The target is the archaeal ribonuclease VapC.

Target sequence: MKLFIDTNLFVYLLTKTPEDEKKIVTFYAELIENHDLYTSPLVLDETIHVAKKKYGVHYELSIEFIDEKVLPYVEVLPLTVFDYLTARLIITKYNLRPSDALHVAVIENNGLQAIVSEDEDFDVLPLKRVWLGD

Starting minibinder sequence: NMTAKERVISTFAISQGKDALVAEGAKDKELREELIEAAEEVLSDTEAEGDGSIQAEARKSLLRKLIRELKAM

Folding the sequences together gives this model.
């Protein structure tokens, strides 16, 4: 499948040790091997900000994680005005945060098939959600 | 001029690198066979590290996917 990766998977990978979160590392490796993975610059921005604000992770470590553990395996799709034009319709129809509506807009505008996310807020949509331990 | 092994290793920079090698292998059977052999060698080297880290597991998965896609042609 063509899967959009939400911020929470990257934050889990960045802030957990392999020993504590072997299941999440195995989950990510399985996604890489068996699916086509996508994200957006907004997710990369959110990952850096959440890691700093919530976990005290310095920007340099988040950048290293993105460069070494994300970019080789996940295609970063451009975020365009067309994504905003789609997202504003999603915002008016559903009770989603504007950033989540932009993620859904990228999914729709690029013909992606599901979102990889822990966030059950996406379940209000006719969109498949994939997560470890659901 | 990069060797087949160096080209495989360069896919660890961005995901478009793998896609570019698959597209090149589709056009040139001898190159495709060289890339498969190089990718299997890099995979064997990566498996020897066996530490369960994100980097090691993700690289192995990428290499298995690359080999599978090249062999499916």
């Amino acid at each position: 499948m063509k899967l959009f990766i939400d911020t929470n998977l990257f934050v889990y990978l960045l802030t957990k040790t392999p020993e504590d979160e072997k299941k999440i590392v195995t989950f990510y490796a399985e996604l890489i091997e068996n699916h086509d993975l996508y994200t957006s610059p907004l997710v990369l921005d959110e990952t850096i900000h959440v890691a700093k604000k919530k976990y005290g992770v310095h920007y340099e470590l988040s950048i290293e994680f993105i460069d070494e553990k994300v970019l080789p395996y996940v295609e970063v799709l451009p975020l365009t005005v067309f994504d905003y034009l789609t997202a504003r319709l999603i915002i008016t129809k559903y009770n989603l945060r504007p950033s989540d509506a932009l993620h859904v807009a990228v999914i729709e505008n690029n013909g992606l098939q599901a979102i990889v996310s822990e966030d059950e807020d996406f379940d209000v949509l006719p969109l498949k959600r994939v997560w470890l331990g659901d | 001029n990069m060797t087949a092994k160096e080209r495989v290793i360069s896919t660890f920079a961005i995901s478009q690198g793998k896609d570019a090698l698959v597209a090149e292998g589709a056009k040139d059977k001898e190159l495709r066979e060289e890339l498969i052999e190089a990718a299997e060698e890099v995979l064997s080297d990566t498996e020897a590290e066996g530490d369960g880290s994100i980097q090691a597991e993700a690289r192995k998965s990428l290499l298995r996917k690359l080999i599978r896609e090249l062999k499916a042609m």

Every structure and outcome here is a computed prediction, and none has been measured.

## Lysine 65 to tyrosine

Binder K65, in helix 4, forms a salt bridge with target D36 and a hydrogen bond to the backbone of target H35. Is predicted binding preserved, improved, or reduced following K to Y at position 65?

It is greatly reduced, and the variant has no reliable placement on the target. Tyrosine probably fails to replace the positive charge that pairs with D36. The starting design remains the parent sequence, which is replaced only when a variant improves on it.

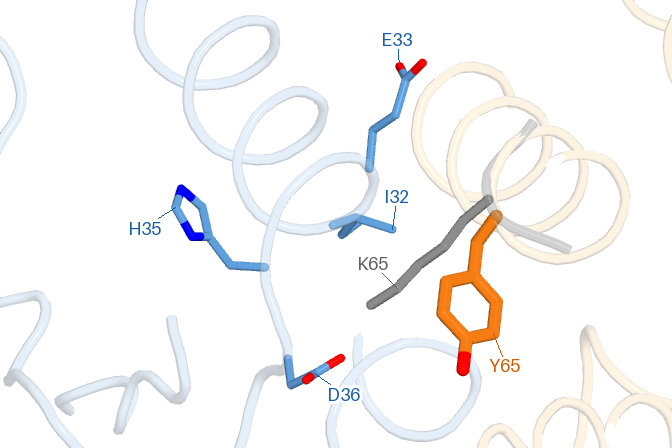
K (gray) to Y (orange) at position 65, overlaid on the parent pose, with target I32, E33, H35 and D36 in blue. Each close-up shows one of several predicted models, with close polar atoms joined by dashes; some don't hold up in repeat predictions, and the text doesn't count them.

## Leucine 62 to glutamate

Binder L62 rests against target Y73. What does L to E at position 62 do to predicted affinity?

It lowers it sharply, leaving the binding geometry uncertain. A likely reason is the cost of stripping water from a carboxylate beside an aromatic ring.

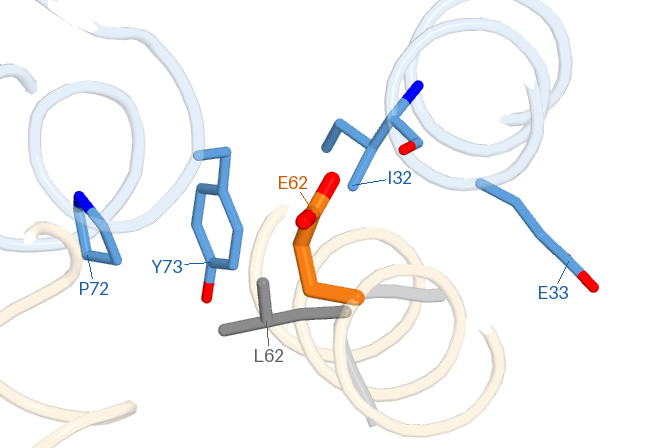
L to E at position 62, overlaid on the parent pose, with target I32, E33, P72 and Y73.

## Serine 15 to glutamine

S15, in a binder loop, touches target Y73 and shares a backbone hydrogen bond with target L71. Would you expect S to Q at position 15 to make the binder stick better?

No, predicted binding is worse, and no dependable complex emerges. The longer side chain may be hard to accommodate where the two backbones meet.

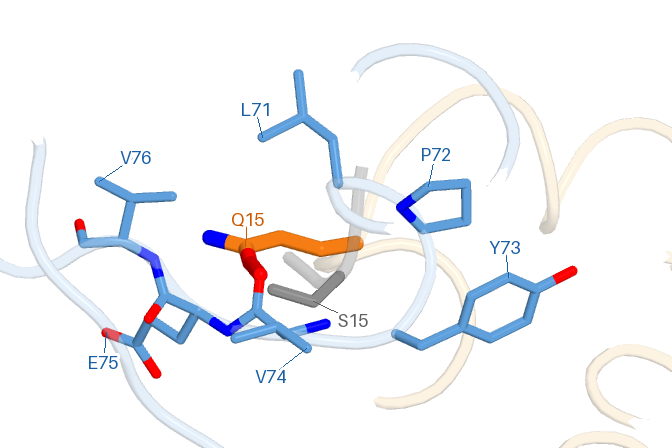
S to Q at position 15, with target L71 through V76.

## Isoleucine 54 to tryptophan

Binder I54, in helix 4, nestles against target L13, Y28 and K69. Is modelled binding preserved, improved, or reduced following I to W at position 54?

It is reduced, and the new contacts cannot be assigned with confidence. Tryptophan is also hydrophobic, but its broad, rigid ring may not fit this patch.

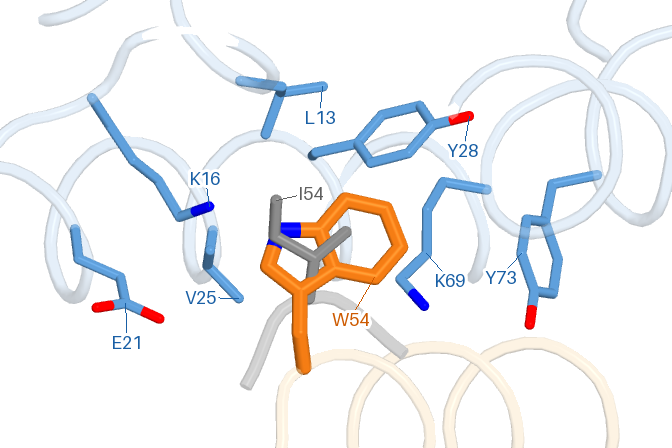
I to W at position 54, with target residues including L13, V25, Y28 and K69.

## Arginine 59 to phenylalanine

Binder R59, in helix 4, only grazes target Y73. What does R to F at position 59 do to computed affinity?

It lowers it, and the binder's placement becomes unclear. Nothing shows the new ring stacking on Y73, and this peripheral position may prefer a polar side chain.

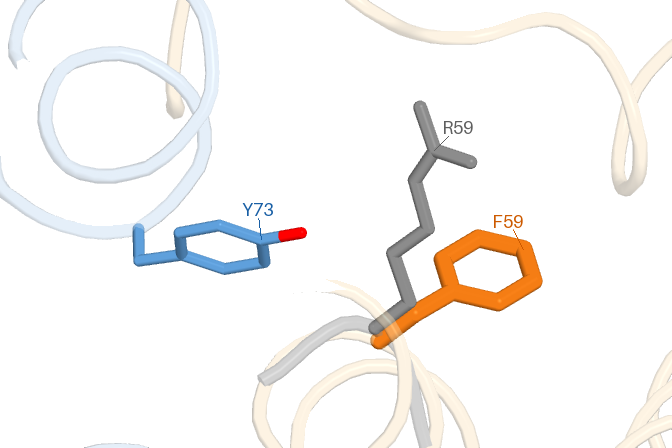
R to F at position 59, with target Y73.

## Isoleucine 14 to valine

The binder's loop residue I14 brushes target L71 and P72. In your view, does I to V at position 14 tighten predicted binding?

No, it stays roughly where it was. Valine makes the same faint contacts, suggesting that isoleucine's extra carbon contributes little. Hydrogen bonds appear between the backbones of binder S15 and target P72, and from binder Q55 to target Y73, but bring no clear benefit. The substitution is not kept.

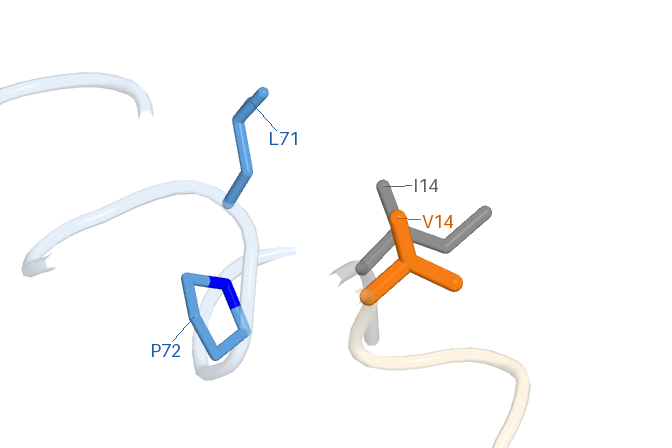
I to V at position 14, with target L71 and P72.

## Positions 15, 65 and 68

Binder S15 contacts target L71 and Y73, binder K65 engages target H35 and D36, and binder R68 hydrogen bonds to the backbone of target E33. Is predicted binding preserved, improved, or reduced following S to A at position 15, K to R at position 65 and R to P at position 68 together?

It is greatly reduced, with no trustworthy bound arrangement. Proline lacks a backbone amide hydrogen and could disrupt helix 4, but the effects of the three substitutions cannot be separated.

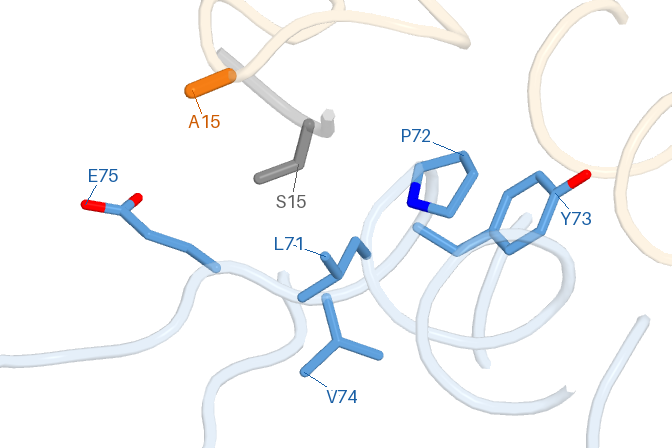
S to A at position 15, overlaid on the parent pose, with target L71 through E75.

## Lysine 65 to asparagine

Binder K65 reaches H35 and D36 in the target. What does K to N at position 65 do to expected affinity?

It lowers it substantially, and the complex is poorly defined. Asparagine can form hydrogen bonds but is short and neutral, so polarity alone seems insufficient here.

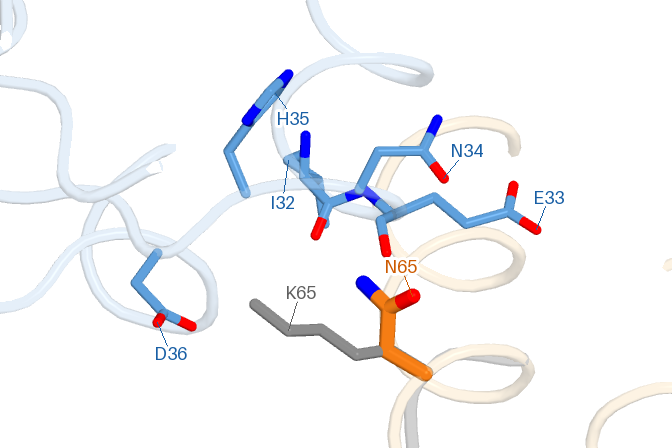
K to N at position 65, overlaid on the parent pose, with target I32 through D36.

## Arginine 64 to tyrosine

Binder R64 lies along target E33 and forms a salt bridge with it. Would you expect R to Y at position 64 to make the binder hold on better?

No, modelled binding is much worse, and the variant cannot be placed reliably. A stiff, neutral ring presumably suits this acidic neighbor less well than a flexible, positive side chain.

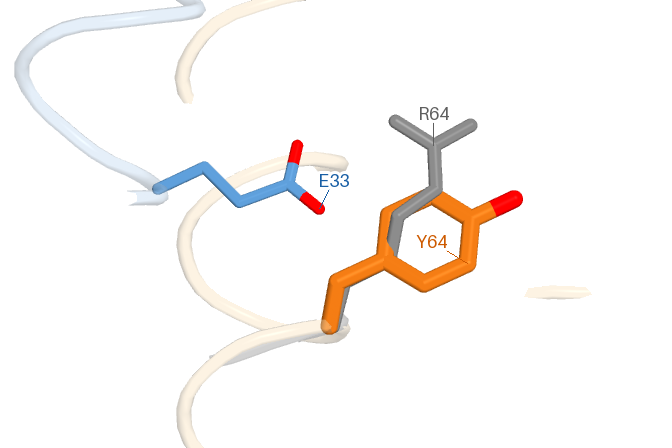
R to Y at position 64, overlaid on the parent pose, with target E33.

## Glutamate 57 to valine

Binder E57 leans on target V25. Is predicted binding preserved, improved, or reduced following E to V at position 57?

It is sharply reduced, with no clear docking geometry. The original contact does not explain this, since valine looks a reasonable partner for V25. Its branching close to the backbone may destabilize helix 4, or the lost charge may matter.

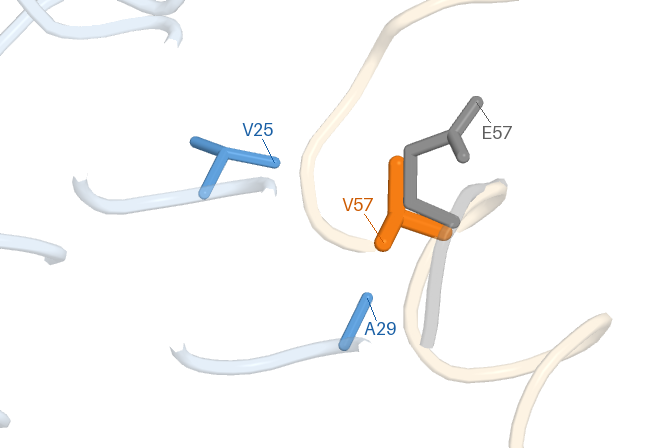
E to V at position 57, overlaid on the parent pose, with target V25 and A29.

## Leucine 62 to phenylalanine

Binder L62 presents an aliphatic surface to target Y73. What does L to F at position 62 do to modelled affinity?

It lowers it, leaving the contacts unresolved. The loss is smaller than with glutamate, which suggests that nonpolar character helps but shape also counts.

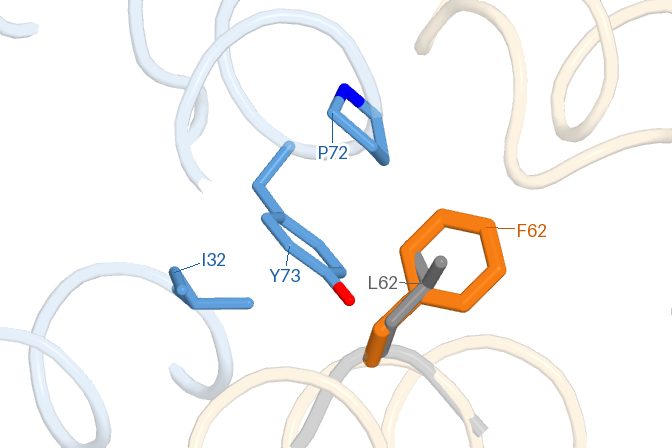
L to F at position 62, with target I32, P72 and Y73.

## Lysine 65 to phenylalanine

Binder K65 bonds to target D36 and the backbone of target H35. Do you think K to F at position 65 strengthens predicted binding?

No, it makes it much worse, and no convincing complex results. Phenylalanine can make neither bond. Taken with tyrosine and asparagine, this points to a need for positive charge on a long side chain.

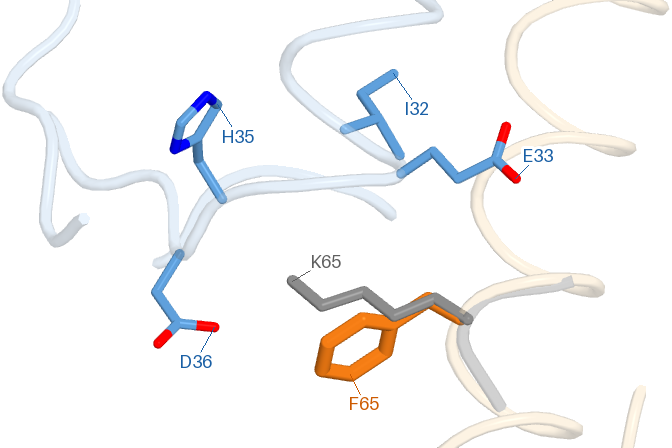
K to F at position 65, overlaid on the parent pose, with target I32, E33, H35 and D36.

## Alanine 4 to leucine

Binder A4, in helix 1, has no consistent contact with the target. Is computed binding preserved, improved, or reduced following A to L at position 4?

It is reduced, and the bound orientation becomes doubtful. Interface contacts offer no explanation, though a larger residue might disturb the binder's own fold.

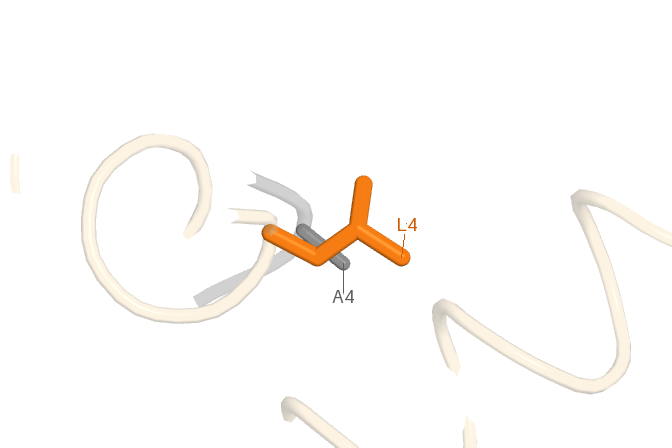
A to L at position 4, overlaid on the parent pose, with no target residue near enough to draw.

## Alanine 58 to leucine

Binder A58, in helix 4, touches only target Y73. What does A to L at position 58 do to predicted affinity?

It raises it, and this variant becomes the parent sequence. L58 reaches target Y28, A29, I32 and K69 as well as Y73, apparently filling a largely nonpolar hollow that alanine leaves open.

Its neighbors adjust too. Binder I54 trades target L13 and Y28 for V25, which binder E57 stops touching. Binder Q55 gains hydrogen bonds to target Y73 and the backbone of target E68.

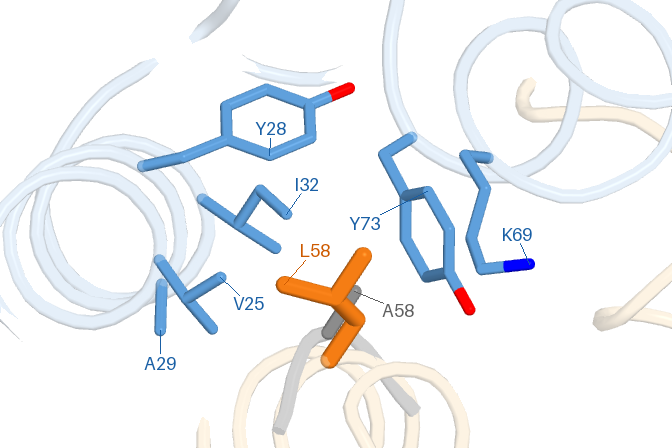
A to L at position 58, with target V25, Y28, A29, I32, K69 and Y73.

## Isoleucine 54 to methionine

Binder I54 now sits against target K16, E21, V25 and K69. Would you expect I to M at position 54 to make the binder stick better?

Yes, predicted binding improves, and M54 joins L58 in the parent sequence. Methionine keeps target E21, V25 and K69 and exchanges K16 for L13, while binder S61 gains a hydrogen bond to target E33. A flexible, unbranched chain can probably follow this surface in a way that tryptophan cannot, although tryptophan was tried without L58.

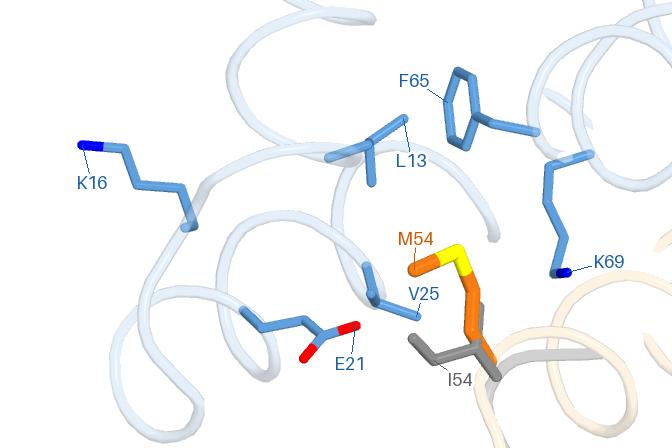
I to M at position 54, with target L13, K16, E21, V25, F65 and K69.

## Leucine 62 to tyrosine

Binder L62 still meets target Y73. Is predicted binding preserved, improved, or reduced following L to Y at position 62?

It is reduced, so leucine stays. Y62 also lies against Y73, so the contacts alone do not explain the loss. As with phenylalanine, a flat ring seems to fit less well than leucine.

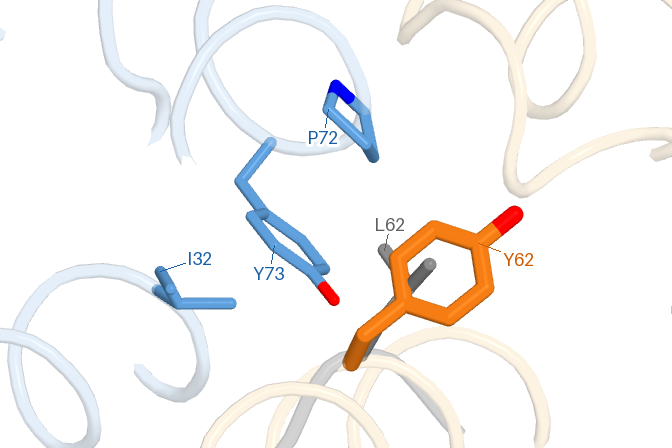
L to Y at position 62, with target I32, P72 and Y73.

## Serine 15 to proline

Binder S15 retains its backbone hydrogen bond with target L71 and its contact with target Y73. What does S to P at position 15 do to modelled affinity?

Nothing meaningful, and the parent sequence is unchanged. P15 gives up both interactions and rests against L71 instead. That packing, or a stiffer loop, may offset the losses, and proline is compact enough that it may avoid the crowding suspected for glutamine.

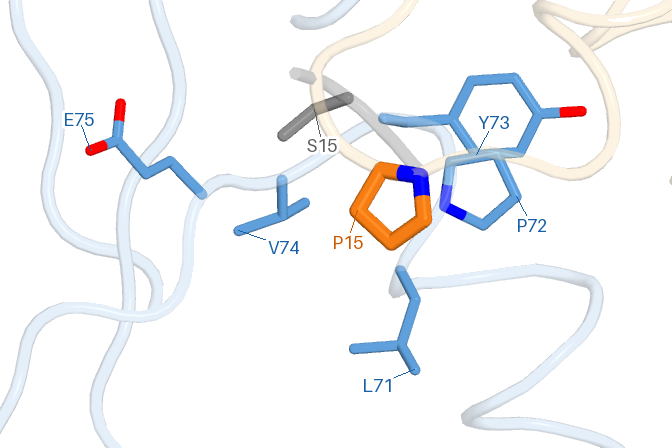
S to P at position 15, with target L71 through E75.

## Positions 13, 15 and 61

Binder A13, in helix 1, skims target D67, L71 and P72, while binder S15 contacts target L71 and Y73. Binder S61 sits against target A29, I32 and E33, hydrogen bonding to E33 and the A29 backbone. In your view, do A to K at position 13, S to P at position 15 and S to A at position 61 together strengthen predicted binding?

Yes, they improve it greatly, and all three are kept. Binder K13 and P15 make only glancing contact with target P72 and L71, respectively. A61 stays against target A29 and I32 without serine's hydrogen bonds. Binder Q16 gains contact with target E75, and binder Q55 loses its hydrogen bonds to target E68 and Y73.

Alanine favors helices and plausibly suits this nonpolar spot better than a hydroxyl does. Still, only proline has been tried alone, with little effect, so no single substitution can take the credit.

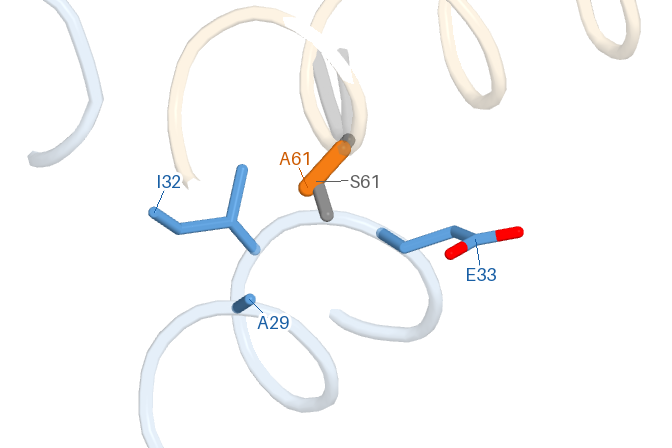
S to A at position 61, with target A29, I32 and E33.

## What the target wants

The best design carries K13, P15, M54, L58 and A61. It has a confidently modelled interface and is predicted to bind far better than the starting design.

Final sequence: NMTAKERVISTFKIPQGKDALVAEGAKDKELREELIEAAEEVLSDTEAEGDGSMQAELRKALLRKLIRELKAM

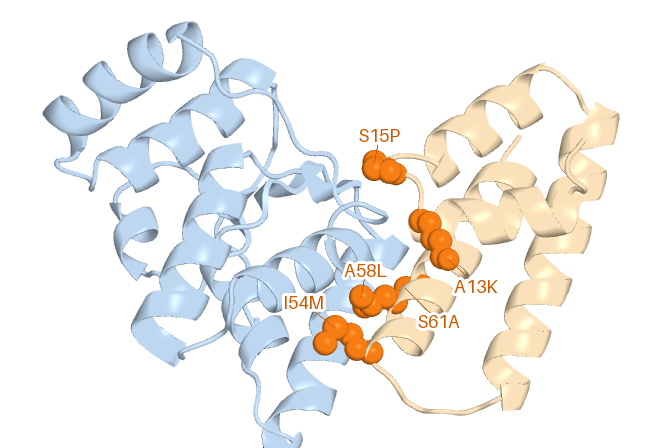
The final complex, with the target pale blue, the binder pale orange and the side chains changed from the start as orange spheres.

The predictions favor an interface carried by binder helix 4, with nonpolar side chains sized to their sites. Flexible methionine at 54 meets target L13, V25 and K69, and leucine at 58 fits among target Y28, A29, I32, K69 and Y73. Leucine at 62 covers target Y73. Alanine at 61 lies against target A29 and I32, although its benefit is seen only together with binder K13 and P15.

Farther along the helix, the predictions favor long, positive side chains facing target E33 and D36. Binder K65 keeps its salt bridge, R64 stays against E33 even without its original salt bridge, and R68 bonds to the E33 backbone. The binder loop tolerates valine at 14 and proline at 15.

The predictions argue against neutral replacements at 64 and 65, aromatic rings at 54, 59 and 62, glutamate at 62, valine at 57, glutamine at 15 and leucine at 4. Proline within helix 4 is also suspect, though never tested alone. Overall, well-fitted packing and complementary charge track predicted binding better than added hydrogen bonds do.